# Designing a minibinder against a Sphingomonadales BrnT family toxin

The surface in question is a largely helical face of a BrnT family toxin from Sphingomonadales, formed mostly by the N-terminal part of the chain. The binder has 76 residues. All structures and binding effects described here are computed, not measured.

Target sequence: MEVLMTVFQPVSHSSDRVMAVLVAGLELEFGRGAAEALAQRFIAAEECDFTWDARDQERWLGAYEAPGDSDFELDRVAIIGFLDRQWFVAVCIVDGDGMAHGMIGRRTFSNEQGARKAFVTQR

Starting binder: RRPLPKDPSRKQRLALRDILRKLFARAEETGNEDPEDLEFDPEMRRKLEEHFPGQGENMIVFVRLVFQYLVARLQQ

Computed backbone of the complex, before any changes:
């Protein structure tokens, strides 16, 4: 079996417990199943927004070919920034209005130099 | 037990996102991040009912829980 590491990094152990508390609260209020799927979609979108908003520098990589058909013209944008006490490099999917639709990778670094090196080579 | 949409449209997700960002901005201005103190003004309530007909109250509860999660996550 091939294990694919997705292009995102797992959050810290504390965040995993906080997510479990959120899911439990949603299940209590809204029932099983629907809450987890909706929360996952919403939280992923919010993490993308927070990462995009924390960008210090951008490097536009070109058109993004979404799986399936899309009415949006989307671009891949590499970004570097500082969030949650870590330097990060990510690739965001952005539309013509500058709105982030998603994030296909995020890496974190303990220092700016490592992040800068990754940023200039990110494809 | 409250019903929720299983697969919200892009417009629905963006509406929730806009409201959440406004709530965060307000919380930062006041220094109050208590989810029980969140005030959903009439415009926010109208927007929720517009995009989630018949579910405005449910979406307020949902946004309050997500806000609490994000506050906790950002403080770690």
């Amino acid at each position: 079996m091939e294990v694919l590491m997705t292009v995102f990094q797992p959050v810290s152990h504390s965040s995993d417990r906080v997510m479990a508390v959120l899911v439990a609260g949603l299940e209590l209020e809204f029932g099983r199943g629907a809450a987890e799927a909706l929360a996952q979609r919403f939280i992923a979108a919010e993490e993308c927004d927070f990462t995009w908003d924390a960008r210090d520098q951008e490097r536009w990589l070109g058109a993004y070919e979404a799986p399936g058909d899309s009415d949006f013209e989307l671009d891949r944008v590499a970004i570097i920034g500082f969030l949650d006490r870590q330097w990060f490099v990510a690739v965001c999917i952005v539309d013509g209005d500058g709105m982030a639709h998603g994030m296909i990778g995020r890496r974190t670094f303990s220092n700016e130099q490592g992040a800068r090196k990754a940023f200039v080579t990110q494809r | 037990r409250r019903p929720l949409p299983k697969d919200p449209s892009r417009k629905q997700r963006l509406a929730l996102r806009d409201i959440l960002r406004k709530l965060f901005a307000r919380a930062e201005e006041t220094g109050n991040e208590d989810p029980e103190d969140l005030e959903f003004d009439p415009e926010m309530r109208r927007k929720l009912e517009e995009h989630f007909p018949g579910q405005g109250e449910n979406m307020i509860v949902f946004v309050r829980l997500v806000f609490q999660y994000l506050v906790a996550r950002l403080q770690q």

The starting binder cannot be placed on the target with confidence. Each candidate is made from, and compared with, the best design so far, called the parent.

## 1. Asn58→Leu

Asn58→Leu, in the binder's third helix, underperforms in silico. An amide gives way to a hydrophobic branch, but neither design has a reliable pose, so contacts offer no explanation. The parent stays.

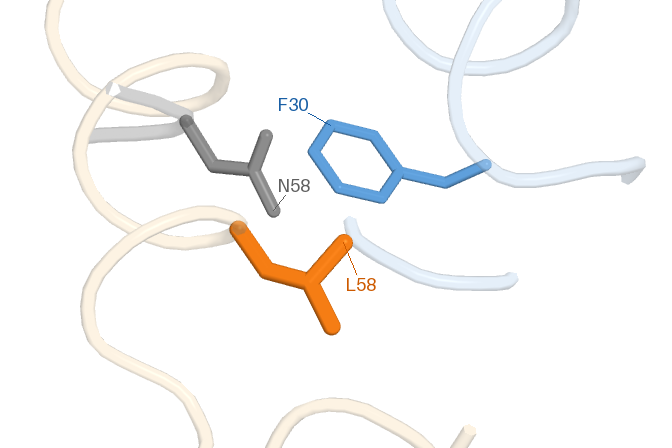
Asn58→Leu beside target Phe30, with the old side chain gray, the new one orange and target residues blue. Throughout, dashed lines are the polar contacts of just the one model drawn; some don't hold up in repeat predictions, and the text doesn't count them.

## 2. Leu14→Phe and Ala72→Gly

Together, Leu14→Phe in helix 1 and Ala72→Gly in helix 3 are predicted to be damaging, and both are dropped. Glycine tends to weaken helices, but placement remains uncertain and neither change can be singled out.

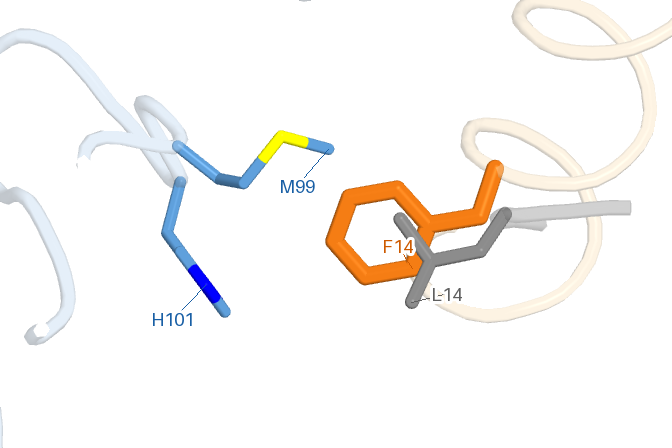
Leu14→Phe with target Met99 and His101.

## 3. Arg17→Pro

With Arg17→Pro, the candidate is expected to be a weaker binder and is set aside. There is still no dependable pose to inspect, though proline removes a charge and may disrupt helix 1.

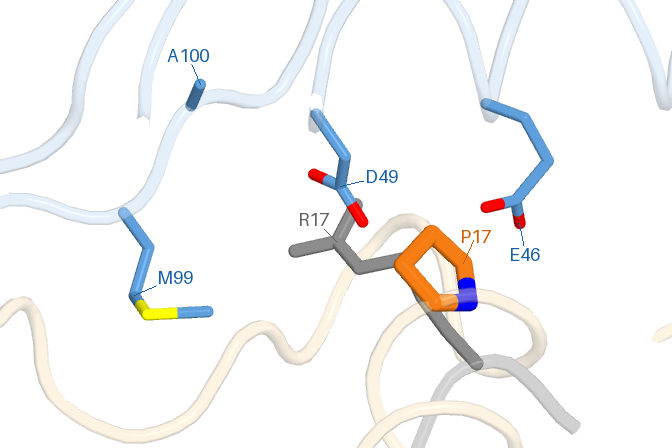
Arg17→Pro with target Glu46, Asp49, Met99 and Ala100.

## 4. Pro8→Phe and Leu65→His

Pro8→Phe in the N-terminal loop and Leu65→His in helix 3 are predicted to stabilize the complex greatly. A confident pose emerges, with binder Phe8 against target Leu38 and Phe42, and binder His65 over target Gly25, Leu26 and Glu29.

Phenylalanine suits a hydrophobic patch, while histidine offers a flat, polar ring where nonpolar surface meets an acid. The two share the credit, and this candidate becomes the parent.

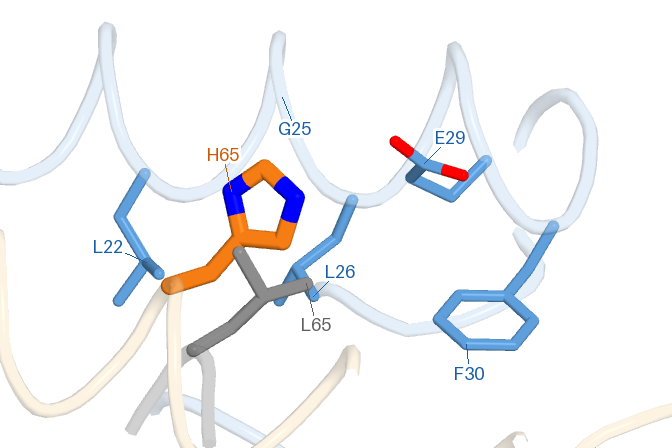
Leu65→His with target Leu22, Gly25, Leu26, Glu29 and Phe30.

## 5. Arg1→Glu and Phe62→Leu

The pairing of Arg1→Glu and Phe62→Leu underperforms badly in silico, and the pose becomes unreliable. In the parent, Arg1 at the binder's tip forms a salt bridge and a backbone hydrogen bond with target Glu29 and touches Phe30. Binder Phe62, in helix 3, rests on target Leu26, Ala39 and Phe42.

Charge repulsion, reduced packing or both could be responsible. Neither change is kept.

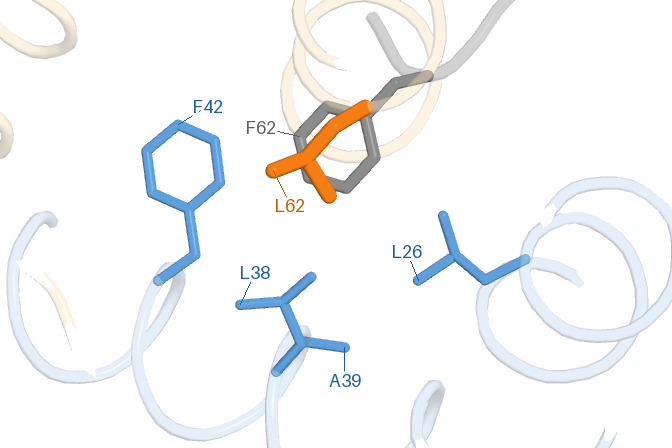
Phe62→Leu with target Leu26, Leu38, Ala39 and Phe42.

## 6. Phe8→Tyr

Phe8→Tyr in the binder's loop is predicted to be damaging. Tyrosine retains the packing against target Leu38 and Phe42 and adds hydrogen bonds to their backbone, while binder Gln76 loses touch with target Ser14. The new bonds may not repay the cost of taking a hydroxyl out of water. Phenylalanine stays.

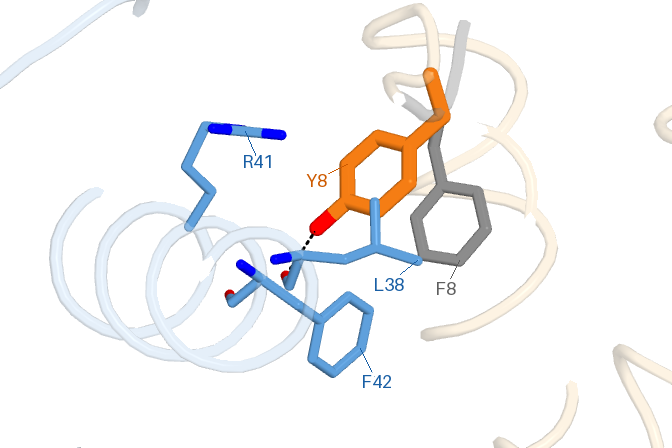
Phe8→Tyr with target Leu38, Arg41 and Phe42.

## 7. Phe62→Met

On its own, Phe62→Met is expected to give a much weaker binder and is discarded. The ring's contacts with target Leu26, Ala39 and Phe42 give way to an uncertain pose. Methionine is also hydrophobic, so this pocket appears to need the bulk or rigidity of the ring too.

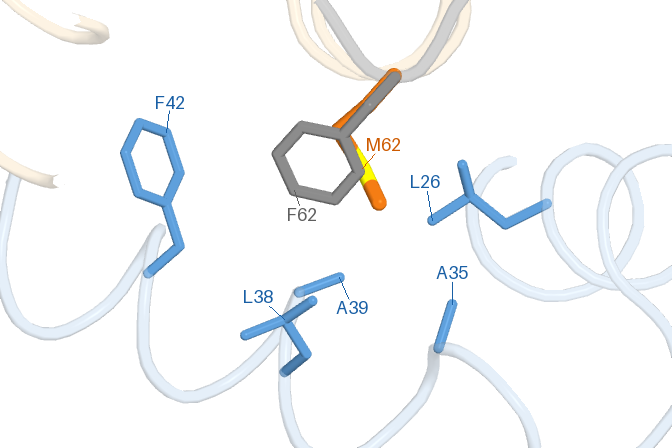
Phe62→Met, overlaid on the parent's pose, with target Leu26, Ala35, Leu38, Ala39 and Phe42.

## 8. Phe8→Arg

Phe8→Arg is predicted to destabilize the complex severely, leaving no trustworthy pose. A charged side chain replaces the ring that lay on target Leu38 and Phe42. Together with the tyrosine result, this suggests that the patch prefers a fully nonpolar partner. The parent stands.

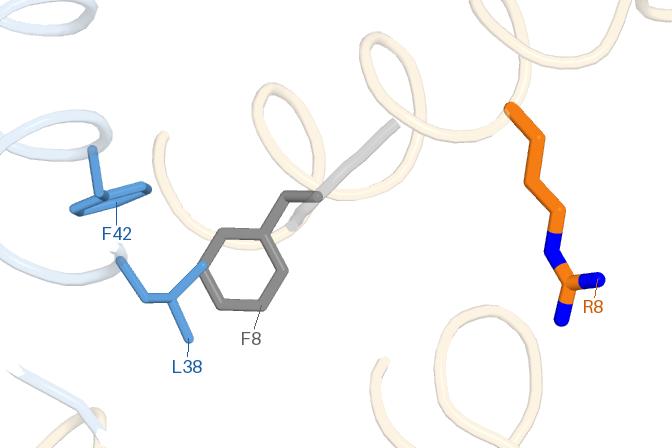
Phe8→Arg, overlaid on the parent's pose, with target Leu38 and Phe42.

## 9. Leu20→Phe and Asn58→Arg

A candidate carrying Leu20→Phe and Asn58→Arg underperforms in silico. In helix 1, Leu20 sits against target Phe42, whereas the larger phenylalanine only grazes it and target Leu4. Arg58 meets target Phe30, as asparagine did.

Binder Arg10 gains a salt bridge to target Asp49, but binder Lys6 loses its backbone hydrogen bond to Arg41, and binder Val66 leaves Phe42. Poorer packing around Phe42 is plausible, although the changes cannot be separated. Both are dropped.

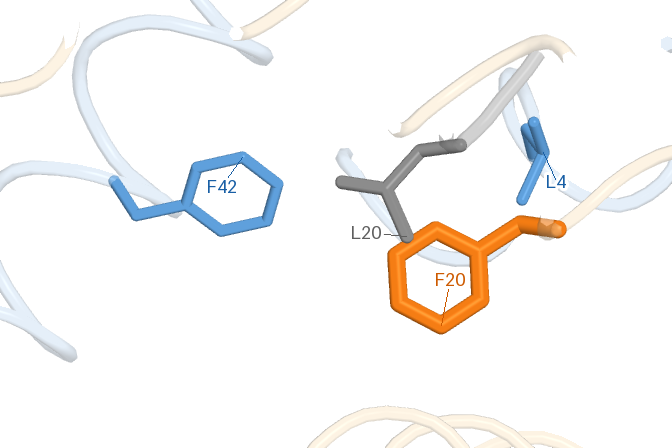
Leu20→Phe with target Leu4 and Phe42.

## 10. Asn58→Ser and Arg73→Ala

Asn58→Ser with Arg73→Ala, both in helix 3, is predicted to be tolerated, with little net effect. Serine makes lighter contact with target Phe30. Alanine gives up the salt bridge to target Glu47 and just brushes Val18.

Meanwhile, binder Leu70 gains contact with target Val7 and Phe8, and binder Leu74 with Val7, perhaps offsetting the loss. The parent is retained.

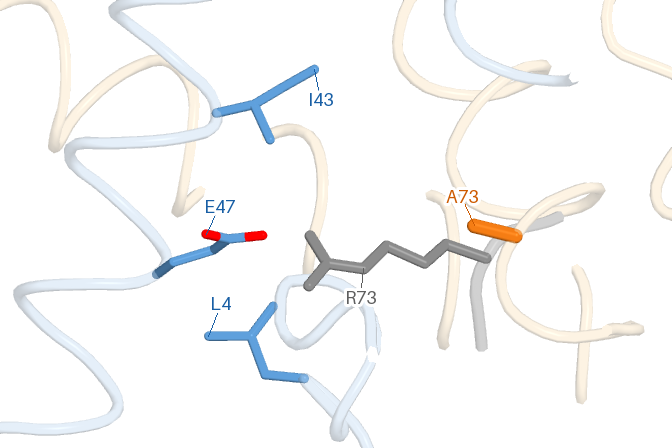
Arg73→Ala with target Leu4, Ile43 and Glu47.

## 11. Arg10→Lys and Ala72→Leu

Combining Arg10→Lys and Ala72→Leu yields what is expected to be a much stronger binder. In helix 1, Arg10 lay against target Met99, while lysine only skims Met99 and Asp49. Leu72 offers target Val18 more hydrophobic surface than alanine did.

Binder Phe24, Phe62 and Leu70 also gain contacts with target Leu4, Leu38 and Val7, respectively. Fuller packing may explain the gain, but neither change is tested alone. Both enter the new parent.

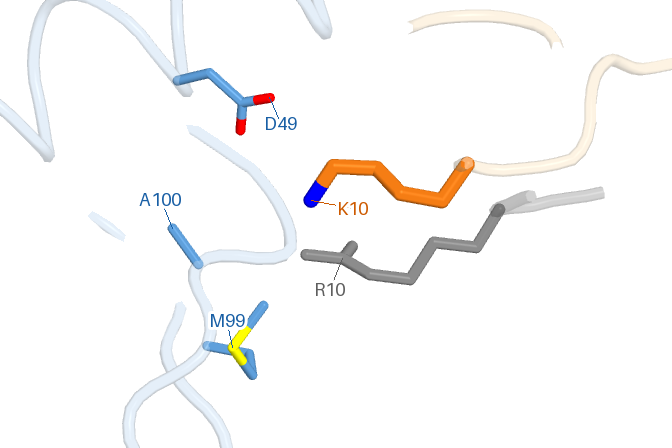
Arg10→Lys with target Asp49, Met99 and Ala100.

## 12. Asn58→Ser

Asn58→Ser alone is predicted to be advantageous and is carried forward. Serine lies against target Phe30 as asparagine did, and binder Arg73 now reaches target Val11. A smaller residue may let helix 3 settle more closely. Removing Arg73 could have masked this benefit in candidate 10, though that had a different parent.

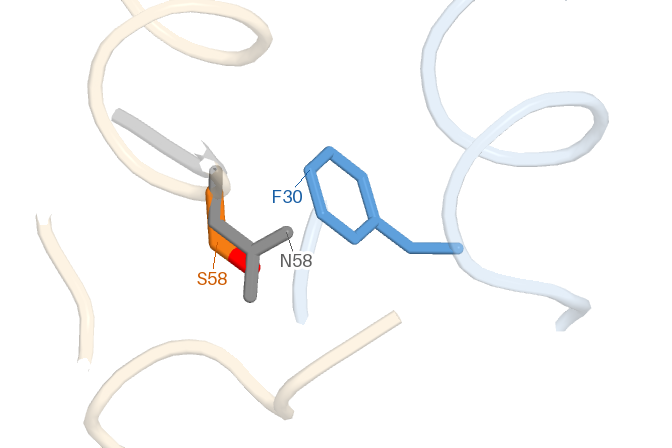
Asn58→Ser with target Phe30.

## 13. Arg13→Met

Arg13→Met, in helix 1, is predicted to be highly damaging. Arginine lies along target Phe42, Ala45 and Glu46 and forms salt bridges with Glu46 and Asp49. Methionine keeps only the Phe42 contact.

The binder shifts, forming some new contacts but losing those of its Arg21 and Phe24 with target Leu4 and Val3. The positive charge probably helps hold helix 1 in place, and arginine stays.

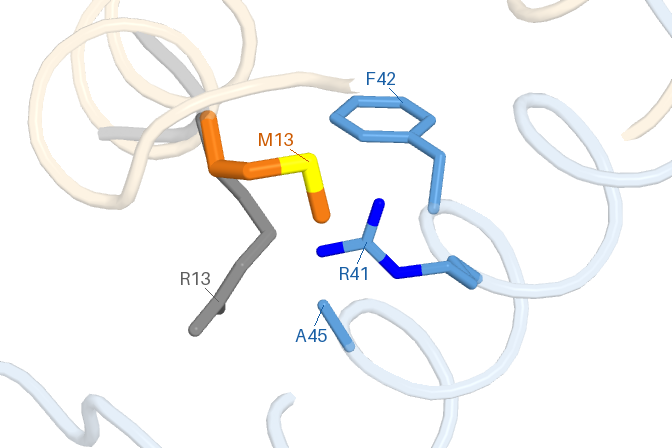
Arg13→Met, with the parent overlaid on the candidate's pose, beside target Arg41, Phe42 and Ala45.

## 14. Arg17→His

The Arg17→His candidate underperforms its parent in silico. Both side chains touch target Glu46 and Phe50, but histidine trades salt bridges with Glu46 and Asp49 for a hydrogen bond to Glu46. The pose moves, bringing binder Leu20 and Arg21 onto Phe50. A shorter, mostly neutral residue seems less suited to this acidic patch, and the change is not kept.

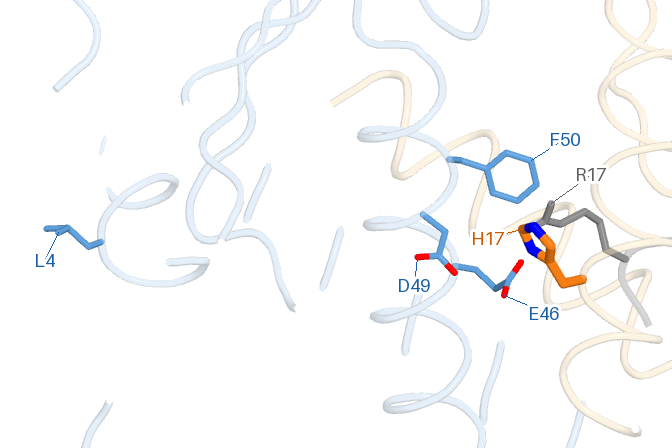
Arg17→His with target Leu4, Glu46, Asp49 and Phe50.

## 15. Leu70→Phe

Leu70→Phe, in helix 3, is predicted to destabilize the complex. Leucine contacts target Val7 and Phe8, while the ring lies against Ile43 and Phe50 instead.

Binder Arg21 gains a salt bridge with target Asp53, but binder Arg17 loses one with Glu46, and binder Arg73 approaches the like-charged target Arg106. The added bulk appears to disturb the surrounding charge pairs, so leucine remains.

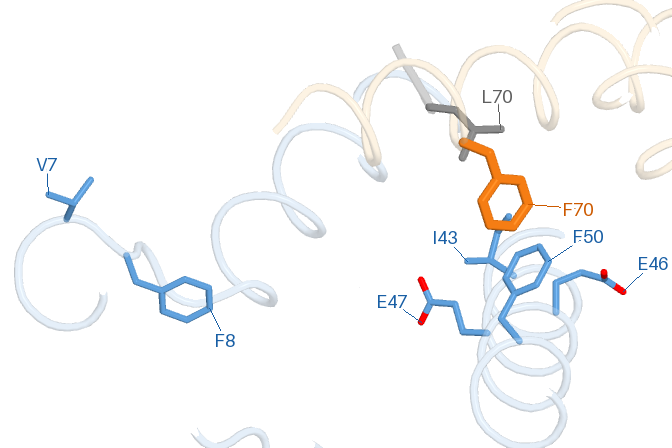
Leu70→Phe with target Val7, Phe8, Ile43, Glu46, Glu47 and Phe50.

## 16. Phe62→Lys

A far weaker binder is expected from Phe62→Lys, which is not adopted. The parent's ring sits on target Leu38 and Ala39, whereas the lysine variant cannot be placed reliably. As with methionine and leucine, the ring's shape is lost, and burying a charge probably adds a further cost.

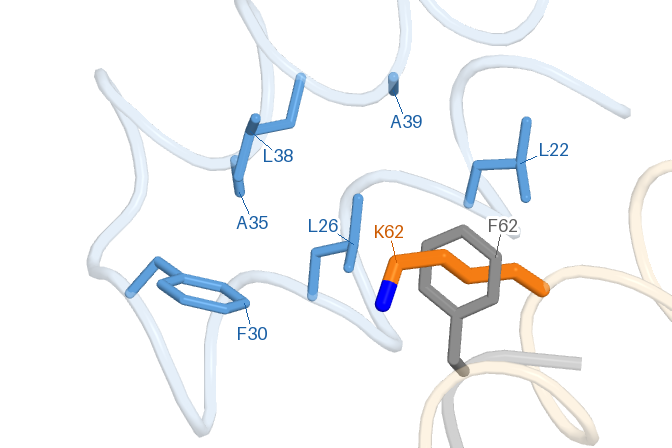
Phe62→Lys with target Leu22, Leu26, Phe30, Ala35, Leu38 and Ala39.

## What this target wants from a binder

The best design is candidate 12, which carries Pro8→Phe, Arg10→Lys, Asn58→Ser, Leu65→His and Ala72→Leu. It far outperforms the starting binder in silico and has a confidently predicted interface.

Final binder: RRPLPKDFSKKQRLALRDILRKLFARAEETGNEDPEDLEFDPEMRRKLEEHFPGQGESMIVFVRHVFQYLVLRLQQ

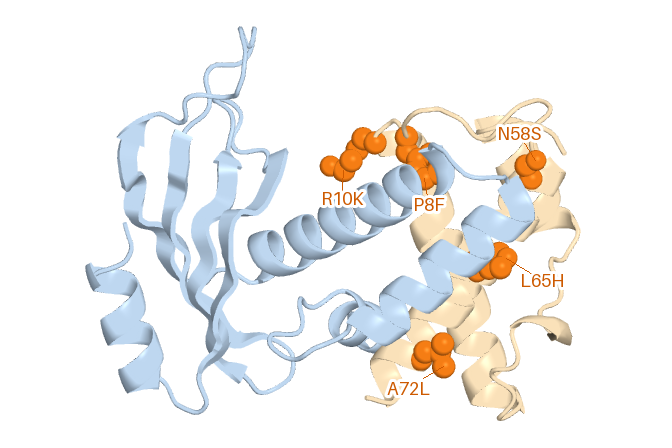
The final complex, with the target pale blue, the binder pale orange and side chains that differ from the start shown as orange spheres.

The predictions favor phenylalanine at binder positions 8 and 62, covering the hydrophobic patch formed by target Leu38, Ala39 and Phe42. They also favor arginine at binder positions 13 and 17, facing the acidic pair Glu46 and Asp49.

Along the binder's third helix, the preferred residues are a small serine at 58 beside target Phe30 and leucine at 70 against target Val7 and Phe8. Binder His65 near target Glu29 and binder Leu72 on target Val18 are worth keeping, though each is supported only as part of a pair of changes.

The predictions argue against polar groups at binder position 8, non-aromatic residues at 62, loss of positive charge at 13 or 17, and a bulky ring at 70.